The target is a putative NUDIX hydrolase.

Target sequence: MSVKNFVRVIIQNEKGELLVIFEKKWNCWVFPGGKIEPNEAPLEAAKREAFEETNLVIEDLEIVAEKVFSGKNQSCIGYLVKVNRYSGEVKNKELEKIADIKFKQIDYEFAVNRLFYAIEF

Starting binder: MLEFEVEPNVELMLFFRDDGTVRVTLAAEKDTRSVTLPRNKKRTVTLTLSVGSFTFTVVDEDTLRLKTPSGKTFTFTFDDDDIHFEVY

Computed backbone of the complex, before any changes:
């Protein structure tokens, strides 16, 4: 299977900063997230990916955007999930894949419009 | 960030930049190659991984074509914030 649906999560702290991770494979900053597994709902994937990558338990989730990437014989849906409550302490739980995790001041409207591309700052 | 599996265990990622370029990255398990292409210049570049050569062609500002070692052709069409693709 060459194309899978995916999720990206927006985790915002009290200062309004957004959580981003630096993925070694792609050499860029992205929101936490990844591909949705078979028989997994988008919000289930969001919870799994956030915990697997950042150690955070996320709750009160809301899909705030969907983007369909369509081709002639296949399509891919990206889901952007806003996190309204989270707990735990940020930890890099995938040291082999993630080089850094931090909260960074990013314009929310800009990020939402560009979320399916790499984040540069 | 849009990821395509363009050959078995080879993924393509497209990064659009504010300066009017696109960075294309091919990633395999131990083999990653990238090149940044101006979208306003018609040109062809080849990235070689262990599994073979991947040829990218900037057709125009809104169209990027990829030919894979197995003979597949991906045509990506860009429309403001959207990416459309065709595979055969």
């Amino acid at each position: 299977m060459s194309v899978k649906n995916f999720v990206r999560v927006i985790i915002q702290n009290e200062k309004g900063e957004l959580l981003v991770i630096f993925e070694k494979k792609w050499n860029c900053w992205v929101f936490p997230g990844g591909k949705i597994e078979p028989n997994e709902a988008p919000l289930e994937a969001a919870k799994r990916e956030a915990f697997e990558e950042t150690n955070l338990v996320i709750e009160d989730l809301e899909i705030v955007a969907e983007k369909v990437f369509s081709g002639k014989n296949q399509s891919c849906i990206g889901y952007l999930v806003k996190v309204n409550r989270y707990s735990g302490e940020v930890k890099n739980k995938e040291l082999e894949k993630i080089a850094d995790i931090k909260f960074k001041q990013i314009d929310y409207e800009f990020a939402v419009n560009r979320l399916f591309y790499a984040i540069e700052f | 960030m849009l990821e395509f599996e363009v050959e078995p265990n080879v993924e393509l990622m497209l990064f659009f930049r504010d300066d009017g370029t696109v960075r294309v990255t091919l990633a395999a398990e131990k083999d990653t190659r990238s090149v940044t292409l101006p979208r306003n210049k018609k040109r062809t570049v080849t990235l070689t991984l262990s599994v073979g050569s991947f040829t990218f062609t900037v057709v125009d500002e809104d169209t990027l074509r990829l030919k894979t070692p197995s003979g597949k052709t991906f045509t990506f069409t860009f429309d403001d914030d959207d990416i459309h693709f065709e595979v055969y």

Every structure and binding outcome here comes from prediction, and none has been measured.

## Mutant 1

With F15->Y and D81->N applied, binding is presumably maintained. The binder gains a hydroxyl on strand 2 and loses a negative charge in a loop. Neither version docks convincingly, so there are no contacts to interpret, and the starting design remains the incumbent.

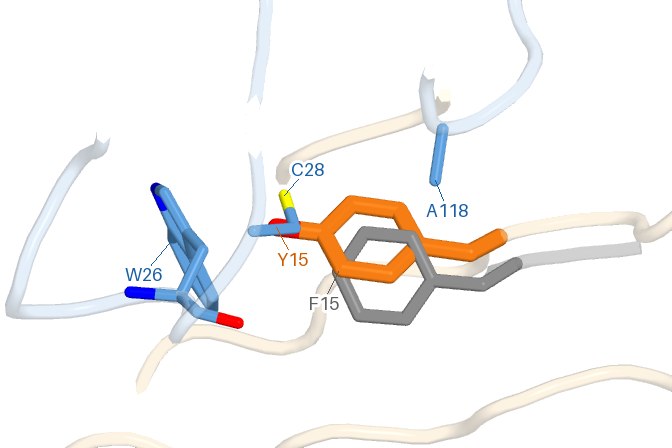
F15->Y with target W26, C28 and A118, showing the old side chain in gray, the new one in orange and target residues in blue. Dashes in these pictures mark polar contacts in a single prediction; some don't hold up in repeat predictions, and the text doesn't count them.

## Mutant 2

With M1->G and R17->K, predicted binding stays put. The first removes the binder's N-terminal side chain, while the second keeps a positive charge on strand 2. The binder's placement remains uncertain, and neither is kept.

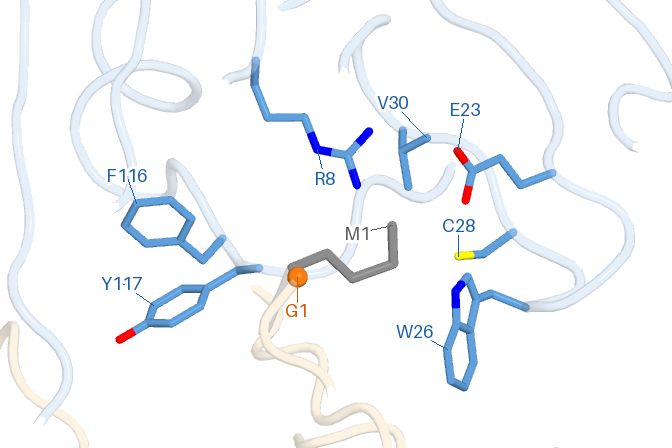
M1->G with target residues including W26, V30 and F116.

## Mutant 3

F15->L with T32->E is likely neutral for binding, relative to the incumbent. A smaller hydrophobe on strand 2 and a new acid on strand 4 still yield no reliable complex, so both are dropped.

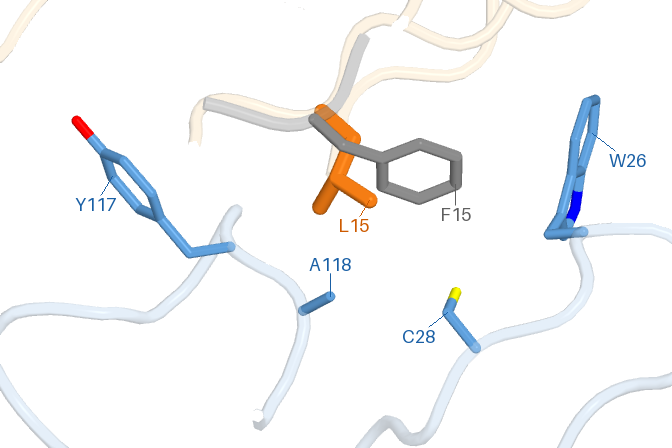
F15->L with target W26, C28, Y117 and A118.

## Mutant 4

With M13->Y applied, binding is presumably reduced. A flexible side chain on strand 2 gives way to a rigid ring, which may be harder to accommodate, though no trustworthy contacts support that reading. M13 stays.

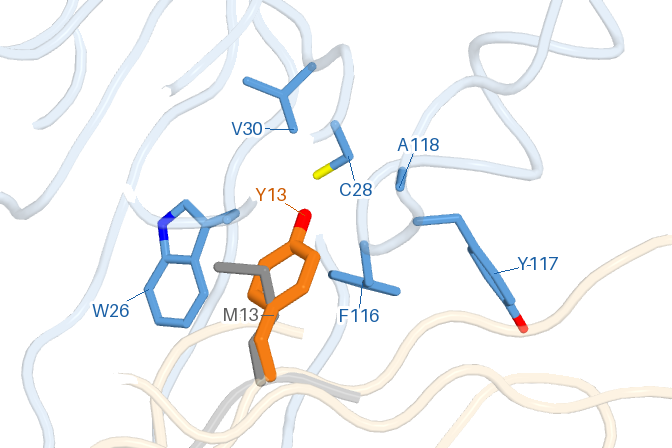
M13->Y with target residues including W26, C28 and V30.

## Mutant 5

With E11->K and D82->L, predicted binding goes down. The binder reverses a charge on strand 2 and swaps an acid for a hydrophobe on strand 9. Without a credible complex we cannot assign the loss to either, and both are discarded.

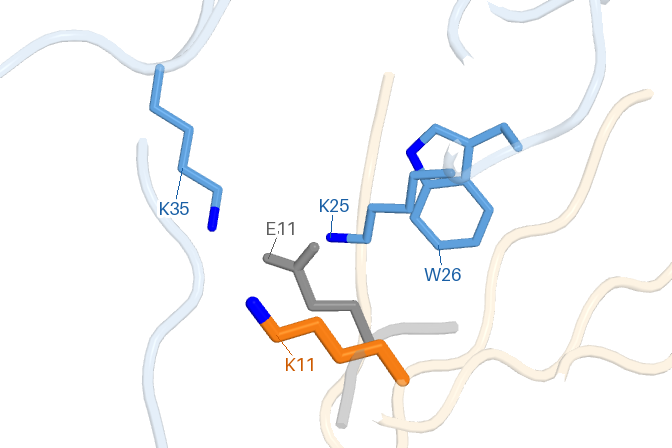
E11->K with target K25, W26 and K35.

## Mutant 6

D18->M with D81->E is likely neutral for binding. One loop aspartate becomes hydrophobic and the other lengthens while keeping its charge. The docking is still unresolved, and the incumbent stands.

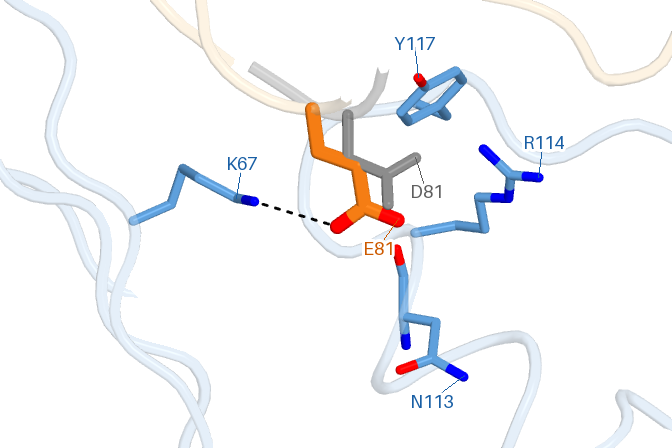
D81->E with target K67, N113, R114 and Y117.

## Mutant 7

With D18->R applied, binding is presumably about the same. Reversing this loop charge does not give the binder a defined seat on the target, so the mutation is not taken up.

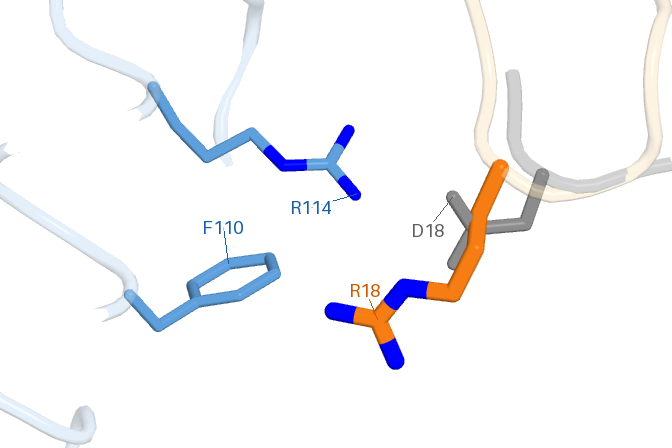
D18->R with target F110 and R114.

## Mutant 8

With M13->Q, predicted binding holds steady. Glutamine is polar but close to methionine in length and flexibility. Set beside the tyrosine result, this hints that shape matters more than polarity here, although neither complex is dependable. M13 is retained.

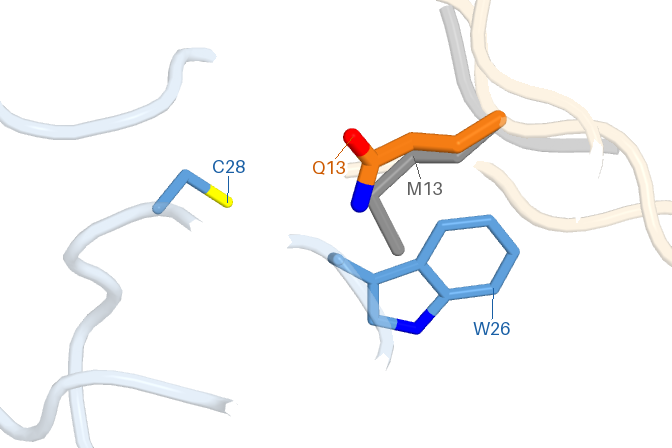
M13->Q with target W26 and C28.

## Mutant 9

F4->Y is likely neutral for binding. It adds only a hydroxyl to a ring on strand 1, and the binder's position stays undetermined. The starting design is still the incumbent.

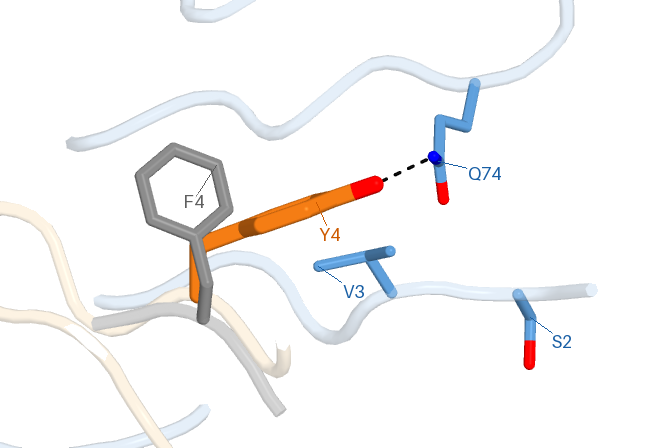
F4->Y with target S2, V3 and Q74.

## Mutant 10

With E11->K and E86->T applied, binding is presumably reduced. Again there are no reliable contacts, and the pair is dropped. Lysine at binder position 11 has now accompanied two losses, which makes it a suspect, but it has not been tested alone.

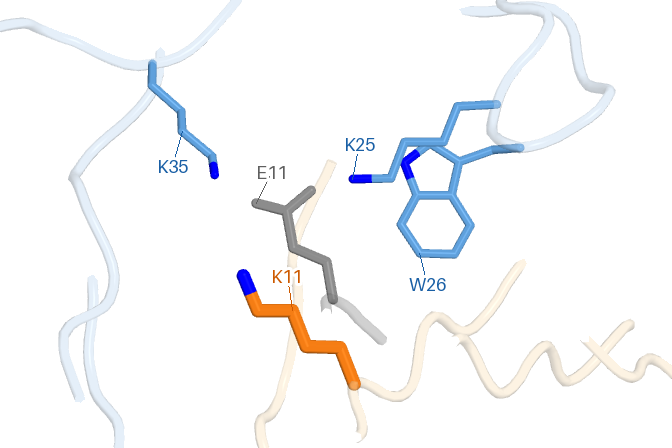
E11->K with target K25, W26 and K35.

## Mutant 11

With L2->V and F85->W, predicted binding goes up. The binder now settles into a defined pose. V2, in its N-terminal loop, rests against target V3, F6, F69 and C76, a largely hydrophobic patch that suits a compact, branched side chain.

W85, on strand 9, lies across target M1, V3, F69, S70, G71 and Q74, and its backbone hydrogen-bonds to that of target K72. The broad indole plausibly covers this surface better than a phenyl ring, but the mutations arrive together and neither can take sole credit. This mutant becomes the incumbent.

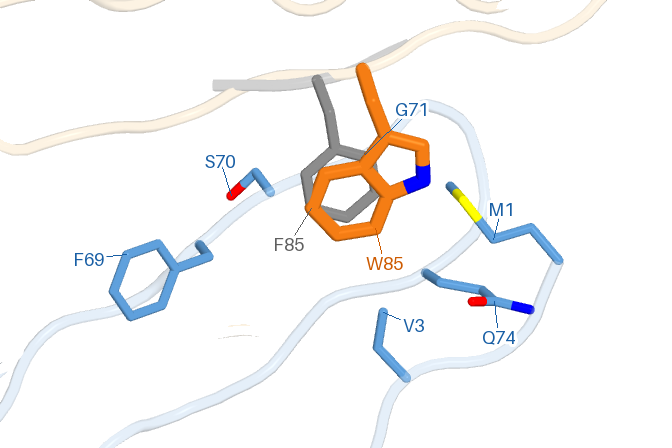
F85->W with target M1, V3, F69, S70, G71 and Q74.

## Mutant 12

D18->R is likely a large benefit to binding. The binder's aspartate formed a salt bridge with target R114. Arginine gives that up and instead lies along target E120, with hydrogen bonds involving the backbone of each residue. Its length and positive charge plausibly suit this acidic neighbor.

Elsewhere, binder M1 picks up target W26 and binder I83 picks up target Y117, while binder V2 loses target V3 and binder E3 comes close to the like-charged target E23. The same mutation made no difference in mutant 7, so its value seems to depend on an already seated binder. R18 is carried forward.

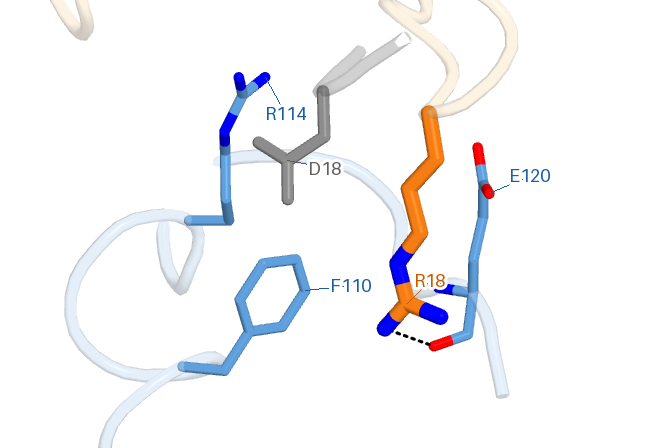
D18->R with target F110, R114 and E120.

## Mutant 13

With M1->G and I83->L applied, binding is presumably much reduced. Binder M1 nestled against target W26 and V30 and made a backbone hydrogen bond to target F116. Glycine loses those interactions and only grazes target F6, R8, F116 and Y117.

On strand 9, L83 meets target F69 where isoleucine met Y117. Binder F15 also loses target E120, and R18 loses its hydrogen bond to the E120 backbone. Removing the methionine anchor is the likelier culprit, though not isolated, and its removal may have gone unnoticed in mutant 2 because that binder was not seated. Neither mutation is kept.

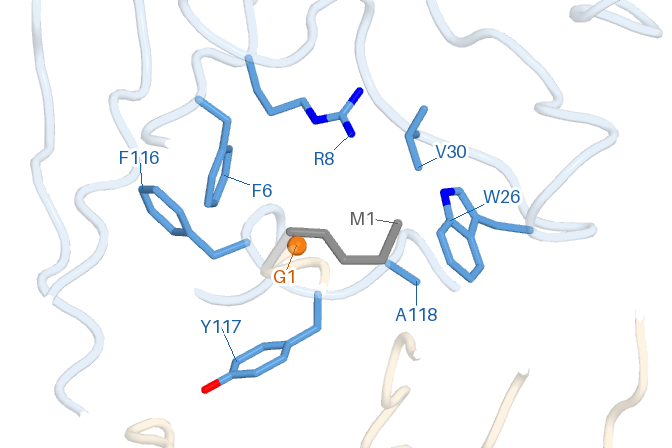
M1->G with target residues including W26, V30 and F116.

## Mutant 14

With F15->W and F74->L, predicted binding rises. Both positions keep their partners: W15 sits against target C28, A118 and E120, and L74, on strand 8, against target M1. The binder's own M1 adds contacts with target C28, Y117 and A118.

The larger ring may fill its site more fully, or the smaller leucine may let the binder settle closer, but the contacts cannot distinguish these possibilities. Both join the incumbent.

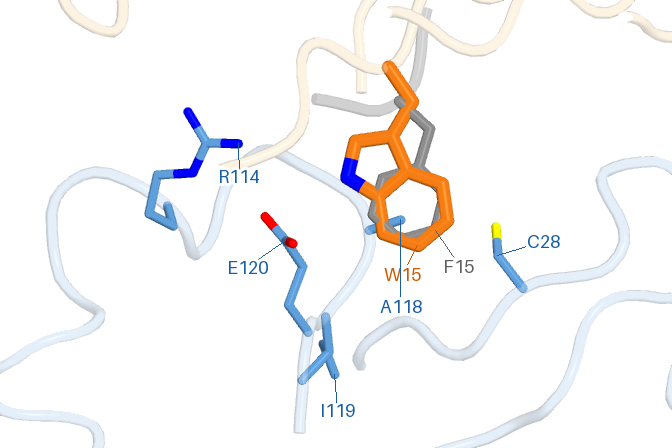
F15->W with target residues including C28, A118 and E120.

## Mutant 15

V2->D with M13->W is likely very detrimental to binding. Binder V2 sat against target V3, F69 and C76, and binder M13 against target W26, but the mutant no longer docks reliably at all.

Either change could be responsible. Aspartate brings a charge to a hydrophobic patch, and tryptophan puts a bulky ring where tyrosine already fared poorly and the slimmer glutamine was tolerated. The incumbent stands.

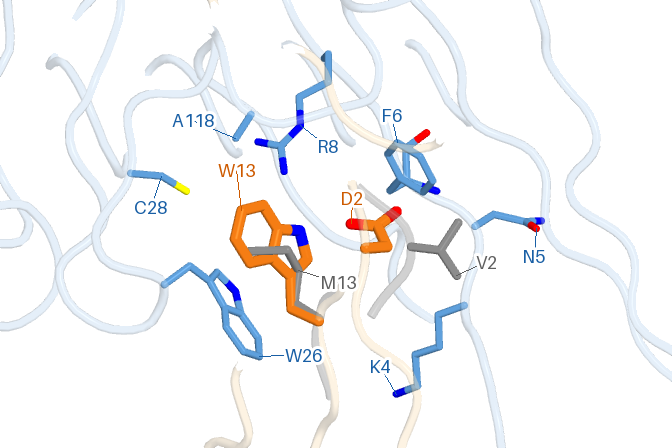
V2->D and M13->W, laid onto the earlier design's pose, with target residues including F6, W26 and C28.

## Mutant 16

With R17->Y applied, binding presumably falls sharply. The arginine on strand 2 only brushed target R114 and E120, whereas tyrosine presses against target A118.

The cost seems to fall on the binder's N-terminus. Its M1 loses target W26 and C28 and the backbone hydrogen bond to F116, while picking up R8, and its V2 gains target F6 and F116. The ring apparently shifts the binder, and the new contacts fail to compensate. R17 stays.

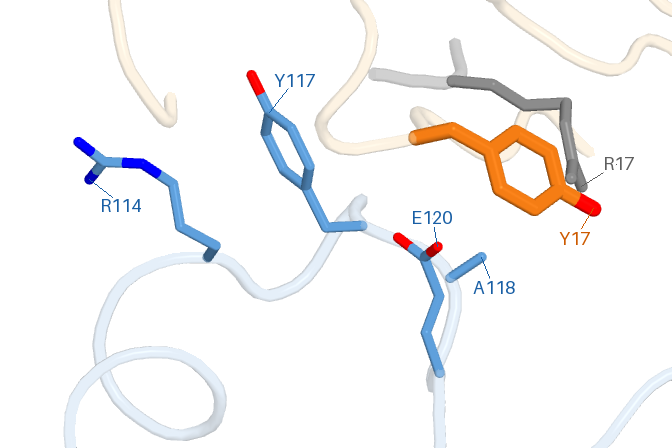
R17->Y with target R114, Y117, A118 and E120.

## Mutant 17

With E5->R and D82->N, predicted binding stays put. Binder R5 keeps the backbone pairing with target S2, but loses the glutamate's additional hydrogen bond and brings a positive charge near target K35. Binder N82 still touches target K67, trading the salt bridge for hydrogen bonds with target V68 and Y117.

Binder V2 gains target F6, while binder F16 and H84 lose hydrogen bonds to target R114 and S70, respectively. Gains and losses seem to cancel, and the incumbent is unchanged.

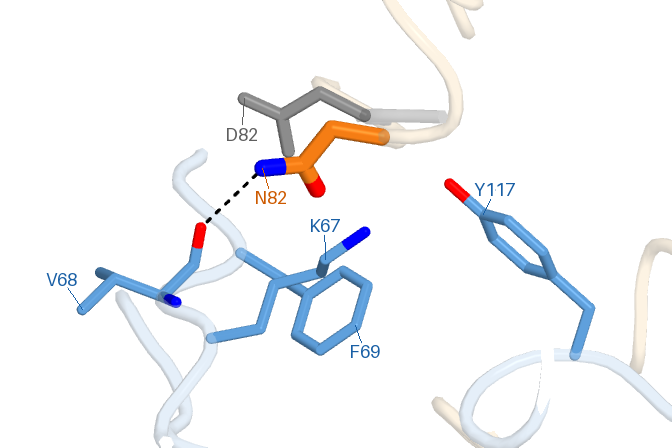
D82->N with target K67, V68, F69 and Y117.

## Mutant 18

I83->L with H84->Y is likely beneficial for binding. Both sit on strand 9. Isoleucine rested on target F69, whereas leucine only skims F69, S70 and Y117. Histidine hydrogen-bonded to the backbone of target S70, whereas tyrosine lies against S70 and G71, where small residues plausibly leave room for a flat ring.

Binder M1 loses target A118, and binder D82 loses its close packing with target K67 but keeps the salt bridge. Tyrosine is an appealing explanation for the gain, though untested alone. Leucine's presence here also strengthens the case against M1->G in mutant 13. Both mutations are kept.

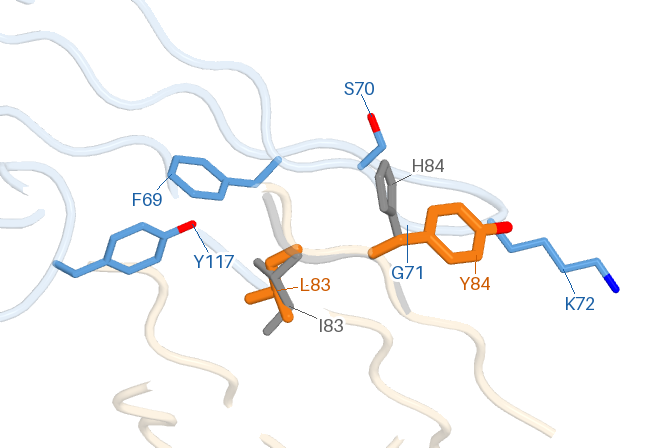
I83->L and H84->Y with target F69, S70, G71, K72 and Y117.

## What the target wants

The best design is mutant 18, carrying L2->V, F15->W, D18->R, F74->L, I83->L, H84->Y and F85->W. It has a confidently modelled interface and is predicted to bind far better than the start.

Final binder: MVEFEVEPNVELMLWFRRDGTVRVTLAAEKDTRSVTLPRNKKRTVTLTLSVGSFTFTVVDEDTLRLKTPSGKTLTFTFDDDDLYWEVY

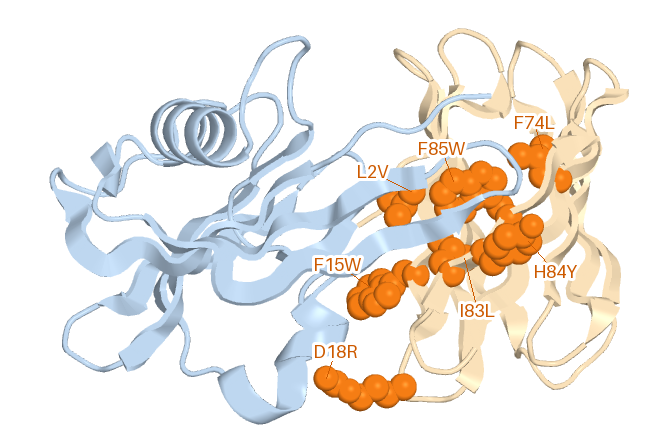
The final complex, with the target in pale blue, the binder in pale orange and side chains that differ from the start as orange spheres.

The predictions favor a hydrophobic binder N-terminus, with methionine at position 1 against target W26, V30 and Y117, and a compact valine at 2 against target V3, F69 and C76. They also favor broad aromatics: tyrosine at 84 and tryptophan at 85 over the target's F69 to G71 stretch, and tryptophan at 15 against target C28, A118 and E120. Each aromatic arrived with another mutation, so its individual share is uncertain.

Among polar positions, the clearest preference is arginine at binder position 18, engaging target E120 despite the nearby R114. Binder acids pair with target bases: E3 with K35, E11 with K25 and K35, D81 with R114, and D82 with K67, although that last bridge appears replaceable. The bridges from E11 may explain why both lysine mutants fared poorly.

The predictions argue against large rings at binder positions 13 and 17 and, on the evidence of paired mutations, against glycine at 1, aspartate at 2 and lysine at 11.